Researcher: The target, an indole-3-glycerol-phosphate synthase from Sulfurovum, has this sequence: MKIFGHKWIPSASFYKINILEDIQRTPPNGILLFNSLKEDIEYIDYCLKNALLLAIEVEDITEAIFANALGIKYIFIESHNAKEIMSIAQHYLFDTQILVKIISIEEIESLAKIGVDGVVFSEAIKH

The starting minibinder is: RRRRRRRSEEEEEEQARRNEEKARIARMWLNLLVLEAQGLDDTPEYRELYREAERAQEEWDRAQ

Co-folded model of the target and the binder:
């Protein structure tokens, strides 16, 4: 399991992109976190073609499947979907990594038992 | 899957540095694309970033 945003474990940071100008304010080694595949597809496609790491937030299995088929490195899912989405990701051997945002360390054990690829503390998500 | 056993950590570190530089250059071109989409391609900021991106790209192309 990967852990993002805990001071004991060095990790990359995700930079939330709400408007296009946000891209300009991100460091080159940051991971761009887009809101959705549909809204940002042009810039997502550019990132994929140029081997830039990116993440997107997904709401359902269909979006997760498309993200994996496109080769997106990371997707953020809600914990309540984690069991169902991980079942699909394991069945189809996703290369895309399934991440869950967490508030506290207490959430790690249950998510590890589900088998998510990583957890993200709010400190790893930059605005 | 087990981590790959390689004798040369130097090769892996060098590849990581090349990947970071490639990503840095790609981010300059992405920033230029954003400025163009905003109609800001006729600005000093755009011209300066374009020169920087062009220089970095030329150095990359020479180094392969």
């Amino acid at each position: 399991m990967k852990i993002f945003g805990h001071k004991w474990i060095p990790s990359a940071s995700f930079y939330k992109i709400n408007i296009l100008e946000d891209i300009q304010r991100t460091p080159p080694n940051g991971i761009l976190l887009f809101n959705s595949l549909k809204e940002d597809i042009e810039y997502i496609d550019y990132c994929l073609k140029n081997a830039l790491l990116l993440a997107i937030e997904v709401e359902d299995i269909t979006e997760a499947i498309f993200a994996n088929a496109l080769g997106i490195k990371y997707i953020f899912i809600e914990s309540h979907n984690a069991k169902e989405i991980m079942s699909i990701a394991q069945h189809y051997l996703f290369d895309t990594q399934i991440l869950v945002k967490i508030i506290s360390i207490e959430e790690i054990e249950s998510l590890a038992k589900i088998g998510v690829d990583g957890v993200v503390f709010s400190e790893a998500i930059k605005h | 899957r087990r981590r790959r056993r390689r004798r040369s950590e130097e090769e892996e570190e060098e590849q990581a540095r090349r990947n970071e530089e490639k990503a840095r250059i790609a981010r300059m071109w992405l920033n230029l694309l954003v400025l163009e989409a905003q109609g800001l391609d006729d600005t000093p900021e755009y011209r300066e970033l374009y020169r920087e991106a062009e220089r970095a790209q030329e150095e990359w192309d020479r180094a392969q």

Where do they meet?

Modeller: The binder's first helix lies across target helices bearing Leu20, Ile23, Gln24, Tyr43 and Tyr46, beside the target's Thr26–Pro28 loop and Leu52. All structures and binding effects here are inferred by computation, not observed. Each design is built on, and compared with, the best so far, the incumbent.

Researcher: Would Ala26Trp, Val34Ser and Leu35Tyr, all in that first helix, hurt how the binder sticks?

Modeller: Yes, they're predicted to hurt, and no reliable pose emerges. Ala26 sits against target Tyr46 and Leu52, where tryptophan may not fit. Serine gives up Val34's hydrophobic cover of target Leu20 and Ile23, while tyrosine enlarges the side chain beside target Gln24. Any could be responsible.

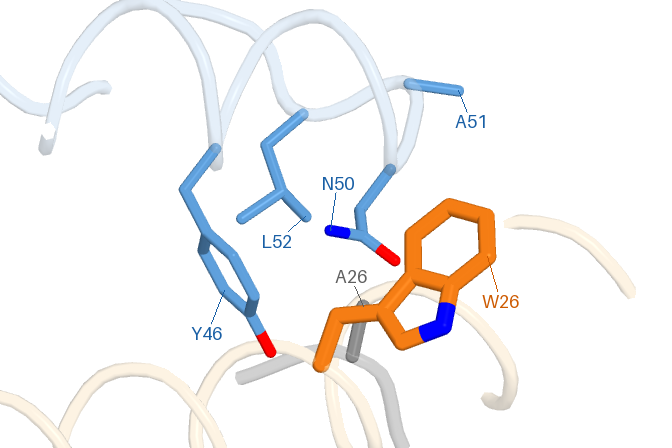
Ala26Trp near target Tyr46 and Leu52, with the old side chain gray, the new one orange and target residues blue. Only one of the repeated predictions is pictured each time, with dashes for its possible hydrogen bonds; the text goes by what most predictions agree on, which may be fewer bonds.

Researcher: Would Arg27Ser with Leu33Trp be worth keeping?

Modeller: No, predicted binding declines, and the placement is uncertain. Arg27 hydrogen-bonds to the target backbone at Ile23, Thr26 and Pro27 and reaches target Leu32 and Leu52. Serine is probably too short for that, and tryptophan may crowd Leu33's spot against target Tyr43.

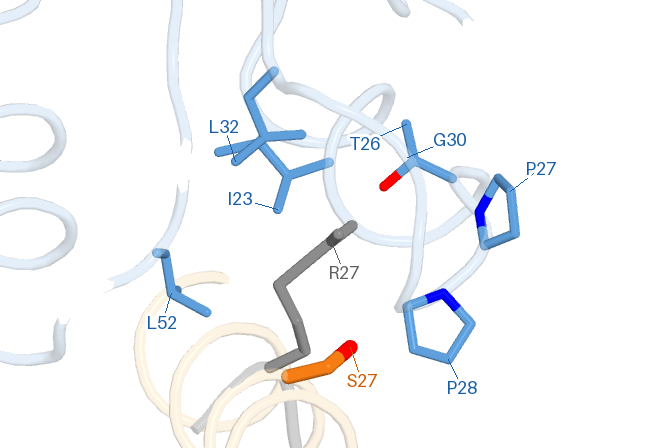
Arg27Ser, laid onto the earlier design's pose, near target Thr26, Pro27 and Pro28.

Researcher: Do Arg27Met and Val34His make the association less stable?

Modeller: Yes, it's modelled as less stable, without a trustworthy pose. Methionine is long but cannot donate arginine's hydrogen bonds, and histidine brings a polar ring to target Leu20 and Ile23.

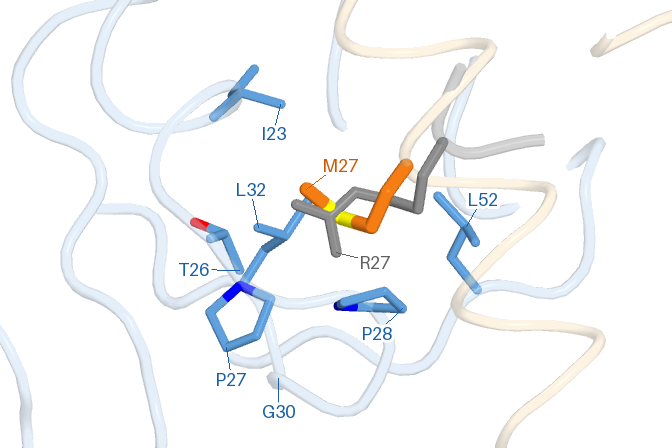
Arg27Met near target Ile23, Thr26 and Pro28.

Researcher: With Arg24Lys, Leu33Ala and Ala37Leu, does the binder become less sticky?

Modeller: Yes, less sticky in the prediction, with no dependable pose. Lysine keeps Arg24's charge beside target Pro28 but lacks its flat tip. Alanine likely surrenders Leu33's contact with target Tyr43, which Ala37 only grazes, and a leucine there evidently doesn't rescue the set.

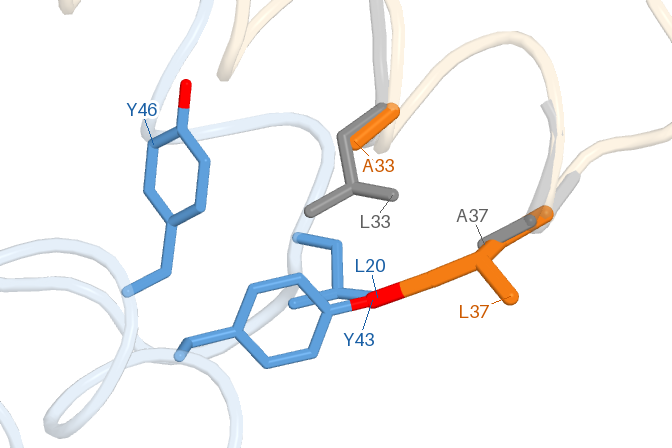
Ala37Leu and Leu33Ala near target Leu20, Tyr43 and Tyr46.

Researcher: Would Arg24Tyr and Val34Asn hurt?

Modeller: Yes, they're expected to, and the pose is unresolved. Tyrosine changes the partner for target Pro28, and asparagine puts an amide against target Leu20 and Ile23. Serine, histidine and asparagine at binder position 34 suggest polarity is unwelcome, though none comes alone.

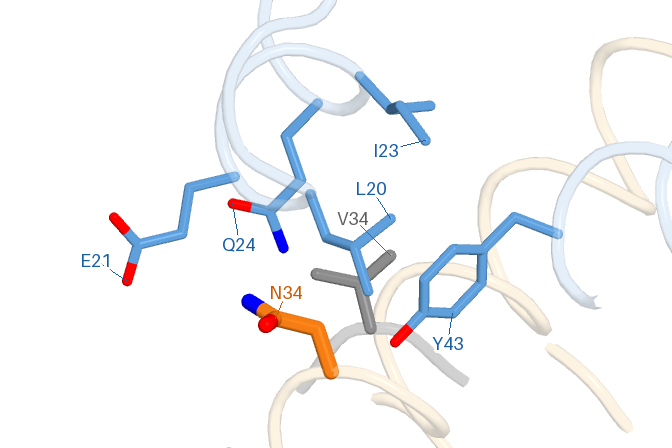
Val34Asn near target Leu20, Ile23 and Gln24.

Researcher: Would Arg27Trp, Trp29Asn and Gln38Met be worth keeping?

Modeller: Yes, predicted binding improves, and this becomes the incumbent. Trp27 gives up some of arginine's reach but lies against target Thr26, Pro27 and Pro28 while still hydrogen-bonding to Thr26. An indole offers both a donor and a flat face suited to prolines. Met38 rests against target Glu21, which glutamine only brushed, and binder position 29 stays at the fringe of target Tyr46. The credit can't be divided.

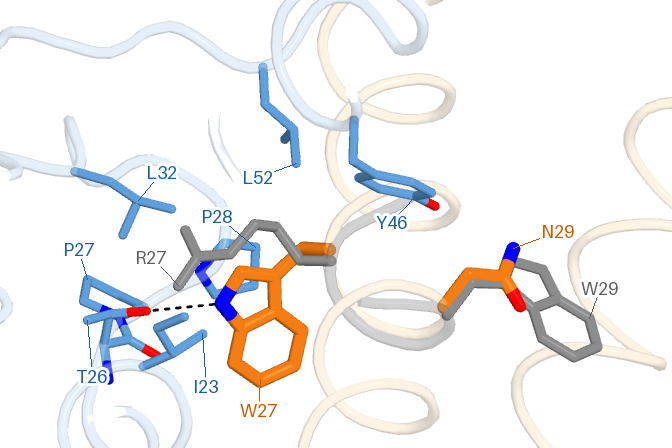
Arg27Trp and Trp29Asn near target Thr26, Pro27, Pro28 and Tyr46.

Researcher: Do Arg24Glu and Leu35Gln make the association less stable?

Modeller: Yes, computed stability falls. Glu24 still meets target Pro28, but Gln35 mostly loses leucine's contact with target Gln24. That loss or the reversed charge could matter.

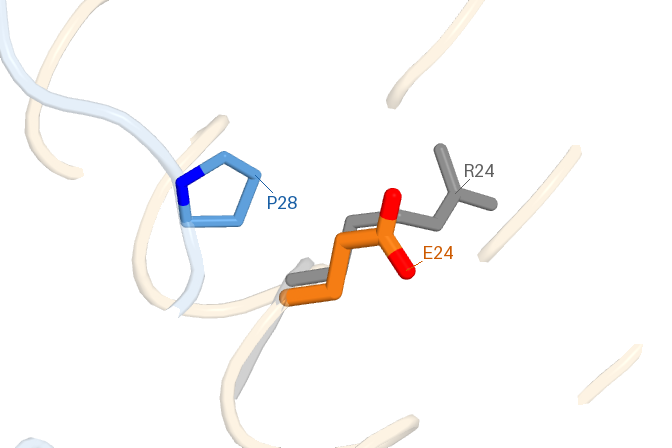
Arg24Glu beside target Pro28.

Researcher: With Arg24Leu and Leu33Val, is the binder less sticky?

Modeller: Yes, it's predicted to be. Leu24 keeps the contact with target Pro28. Leu33 leans on target Tyr46 in the incumbent, whereas the shorter valine only skims it and target Tyr43, so reach may count here.

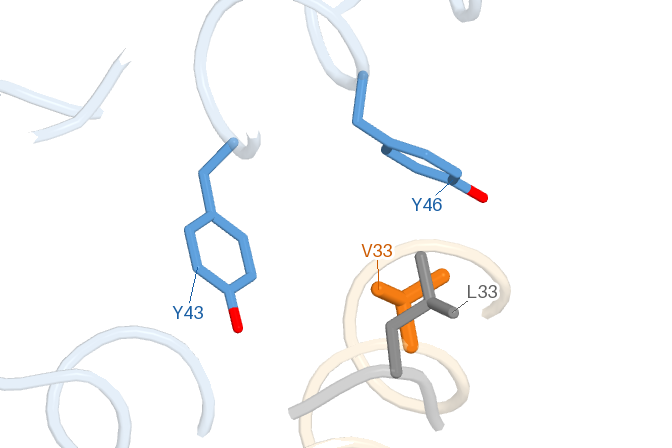
Leu33Val near target Tyr43 and Tyr46.

Researcher: Would Leu35Phe and Ala37Val hurt?

Modeller: Yes, the prediction is worse. Phe35 stays against target Gln24 and Val37 gains a fuller contact with target Leu20, but the binder's Leu33 comes off target Tyr46. Added bulk may shift the helix, trading one contact for another.

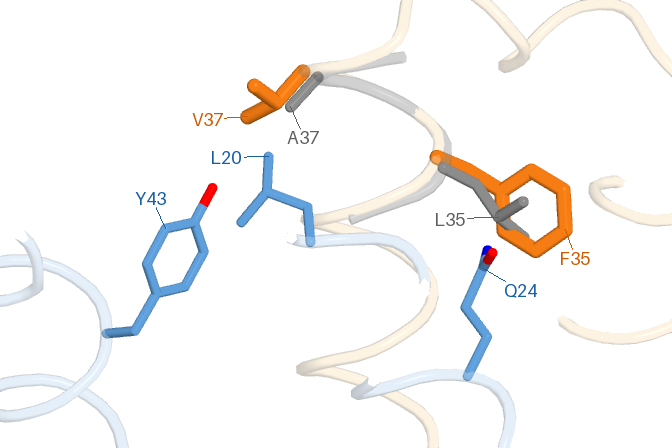
Ala37Val and Leu35Phe near target Leu20, Gln24 and Tyr43.

Researcher: Would Ala23Ile with Leu40Lys be worth keeping?

Modeller: Yes, modelled binding improves, so both enter the incumbent. Ala23 grazes target Leu52, and isoleucine also edges toward target Pro28 and Ala51. Position 40, in the binder's loop, holds no lasting target contact either way. Such light contacts don't explain the gain.

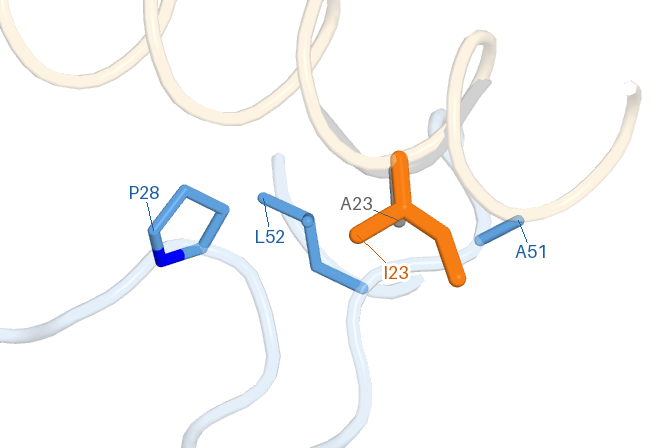
Ala23Ile near target Pro28, Ala51 and Leu52.

Researcher: Do Ile23Leu, Ala26Val and Leu35Phe make the association less stable?

Modeller: Yes, much less stable by prediction. Leu23 remains peripheral. Val26 keeps alanine's backbone hydrogen bond to target Tyr46 and presses on that residue too, but Phe35 draws away from target Gln24. The binder's Trp27 also loses target Pro27, and its Leu30 loses target Leu52. Branched valine may wedge the helix outward.

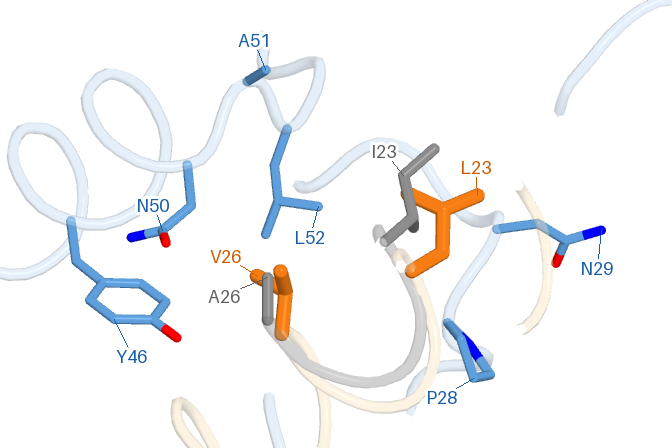
Ala26Val and Ile23Leu near target Pro28, Tyr46, Asn50 and Leu52.

Researcher: With Trp27Val and Leu30Tyr, is the binder less sticky?

Modeller: Yes, far less in the model, which finds no convincing pose. Valine has neither tryptophan's face nor its donor for the target loop. Leu30 nests among target Ile23, Tyr43, Tyr46 and Leu52, a hydrophobic hollow that tyrosine may overfill.

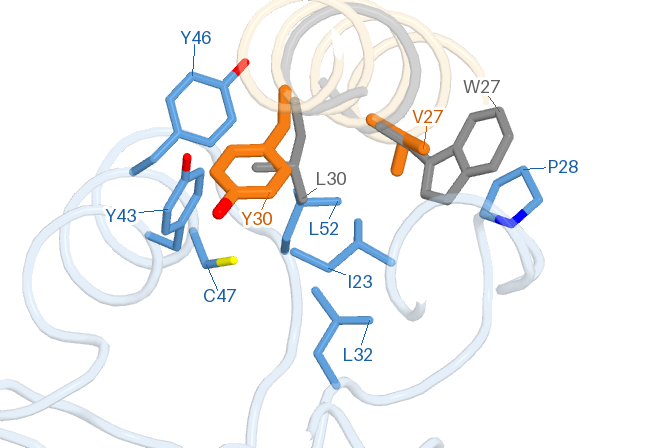
Leu30Tyr and Trp27Val, laid onto the earlier design's pose, near target Ile23, Pro28, Tyr46 and Leu52.

Researcher: Would Asn31Arg and Ala37Lys hurt?

Modeller: No, they're predicted to help, and the incumbent takes both. Asn31 simply rests on target Gln24, while arginine hydrogen-bonds to its side chain and backbone and also lies along target Ile23. Lys37 forms a salt bridge with target Glu42, beyond alanine's reach. Target Tyr43 swaps the binder's Leu30 for its Leu33 and Val34. Val34 leaves target Gln24, and Trp27 loses its bond to the target Thr26 backbone. The new polar pairings plausibly outweigh those losses.

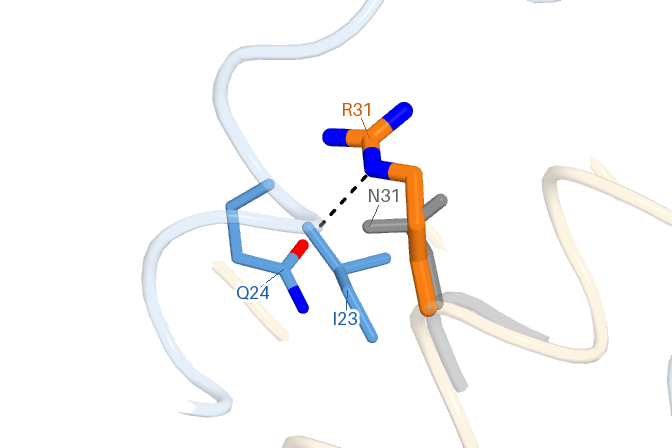
Asn31Arg beside target Ile23 and Gln24.

Researcher: Would Leu30Phe with Met38Phe be worth keeping?

Modeller: No, expected binding drops sharply, with no credible pose. A rigid ring may not fit leucine's space among target Ile23, Tyr46 and Leu52, or follow target Glu21 as flexible methionine does.

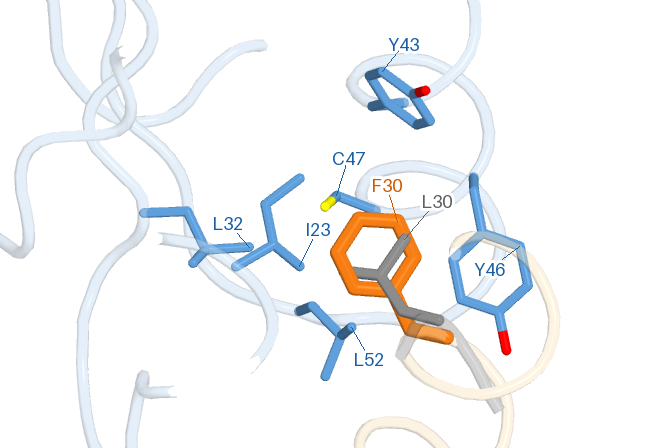
Leu30Phe among target Ile23, Tyr43, Tyr46 and Leu52.

Researcher: Do Leu30Val and Arg31Tyr make the association less stable?

Modeller: Yes, predicted stability falls steeply, and the placement is doubtful. Valine may underfill Leu30's hollow, and tyrosine is unlikely to reproduce arginine's bonds to target Gln24.

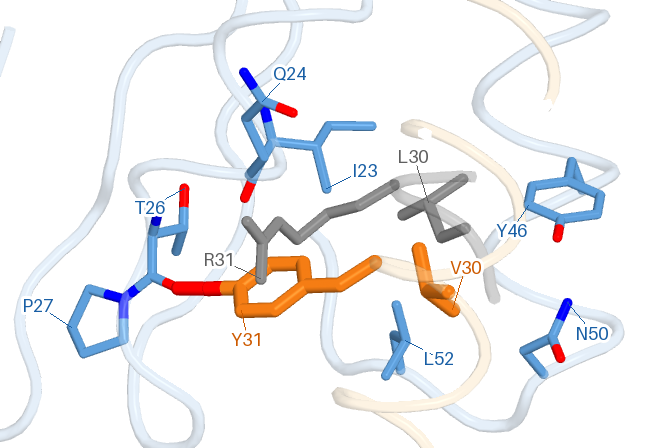
Leu30Val and Arg31Tyr near target Ile23, Gln24, Tyr46 and Leu52.

Researcher: With Trp27Phe, Arg31Ile and, in the second helix, Glu45Gln, is the binder less sticky?

Modeller: Yes, it's computed to be far less sticky. Phe27 reaches target Leu32 and Leu52 but loses target Pro27 and cannot hydrogen-bond to target Thr26. Ile31 touches target Gln24 without bonding to it. The binder's Arg24 and Leu30 also lose target Pro28 and Leu52, respectively. Gln45 gains a hydrogen bond to target Gln24, which glutamate only brushed, and Met38 reaches target Leu20, but these apparently don't compensate.

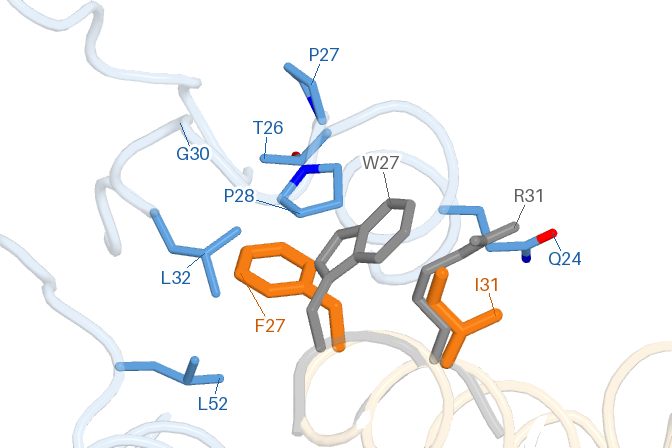
Trp27Phe and Arg31Ile near target Gln24, Thr26, Pro28 and Leu52.

Researcher: Would Leu30Ile, Arg31Phe and Val34Leu hurt?

Modeller: Yes, severely in the prediction, with no settled pose. Isoleucine moves Leu30's branch nearer the backbone, phenylalanine removes the donors for target Gln24, and leucine may crowd Val34's seat on target Leu20, Ile23 and Tyr43. Being hydrophobic seems insufficient without the matching shape.

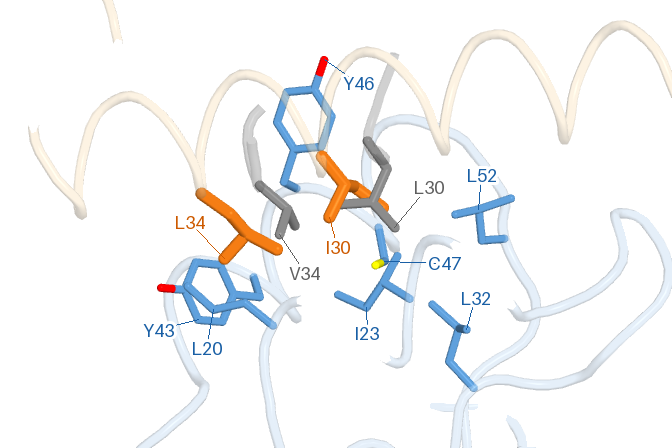
Leu30Ile and Val34Leu near target Leu20, Ile23, Tyr43 and Tyr46.

Researcher: Would Arg24Gln with Lys40Pro be worth keeping?

Modeller: No, predicted binding declines greatly. Gln24 lets go of target Pro28. In the incumbent, Lys40 now forms a salt bridge with target Glu21, which proline removes, perhaps also reshaping the binder's loop. Trp27 shifts toward target Leu32 and Leu52 and Ala26 meets target Asn50, but Trp27 and Arg31 each lose hydrogen bonding, and Leu30 leaves target Leu52.

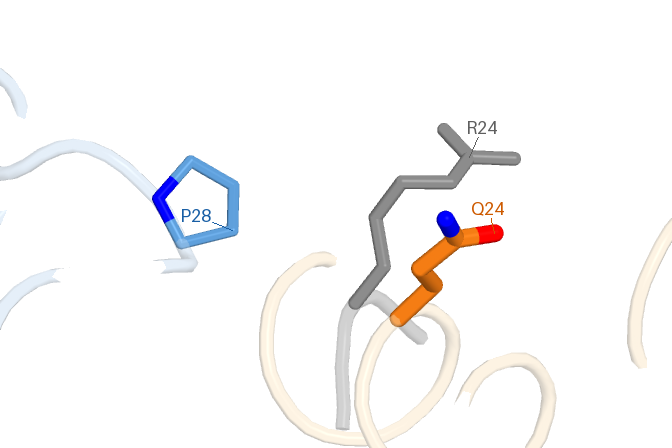
Arg24Gln beside target Pro28.

Researcher: Which design comes out best overall?

Modeller: The one carrying Ala23Ile, Arg27Trp, Trp29Asn, Asn31Arg, Ala37Lys, Gln38Met and Leu40Lys. Its predicted binding is far better than the start's, and its interface is modelled with confidence. Its sequence is: RRRRRRRSEEEEEEQARRNEEKIRIAWMNLRLLVLEKMGKDDTPEYRELYREAERAQEEWDRAQ

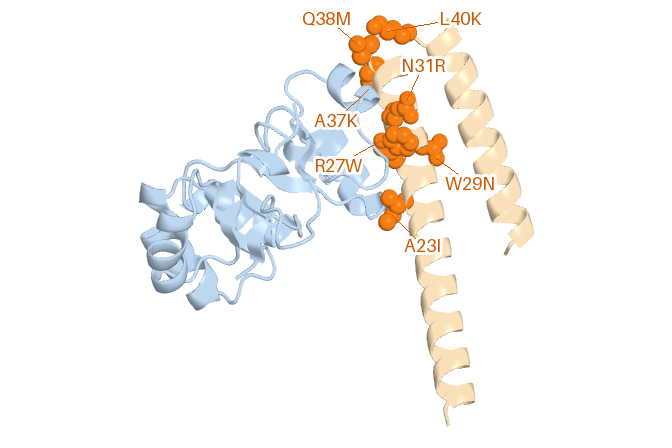
The whole final complex, with the target pale blue, the binder pale orange and side chains that differ from the start as orange spheres.

Researcher: What does this target want from a binder?

Modeller: The predictions favor a helix with a closely fitted hydrophobic core: small Ala26 and Leu30 against target Tyr46 and Leu52, Leu33 on target Tyr43 and Tyr46, and Val34 on target Leu20 and Ile23. Around it, they favor side chains that both pack and donate hydrogen bonds, Trp27 for the target's Thr26–Pro28 loop and Arg31 for its Gln24. At the rim, they favor Arg24 on target Pro28, Leu35 on target Gln24, Met38 on target Glu21, and lysines at 37 and 40 facing target Glu42 and Glu21.

Because the replacements come in groups, lessons about single positions are inferences. With that caveat, the predictions argue against enlarging binder position 26, reshaping 30 or 33, making 34 polar, replacing Arg24, or giving up Trp27 and Arg31 for side chains that only add hydrophobic contact.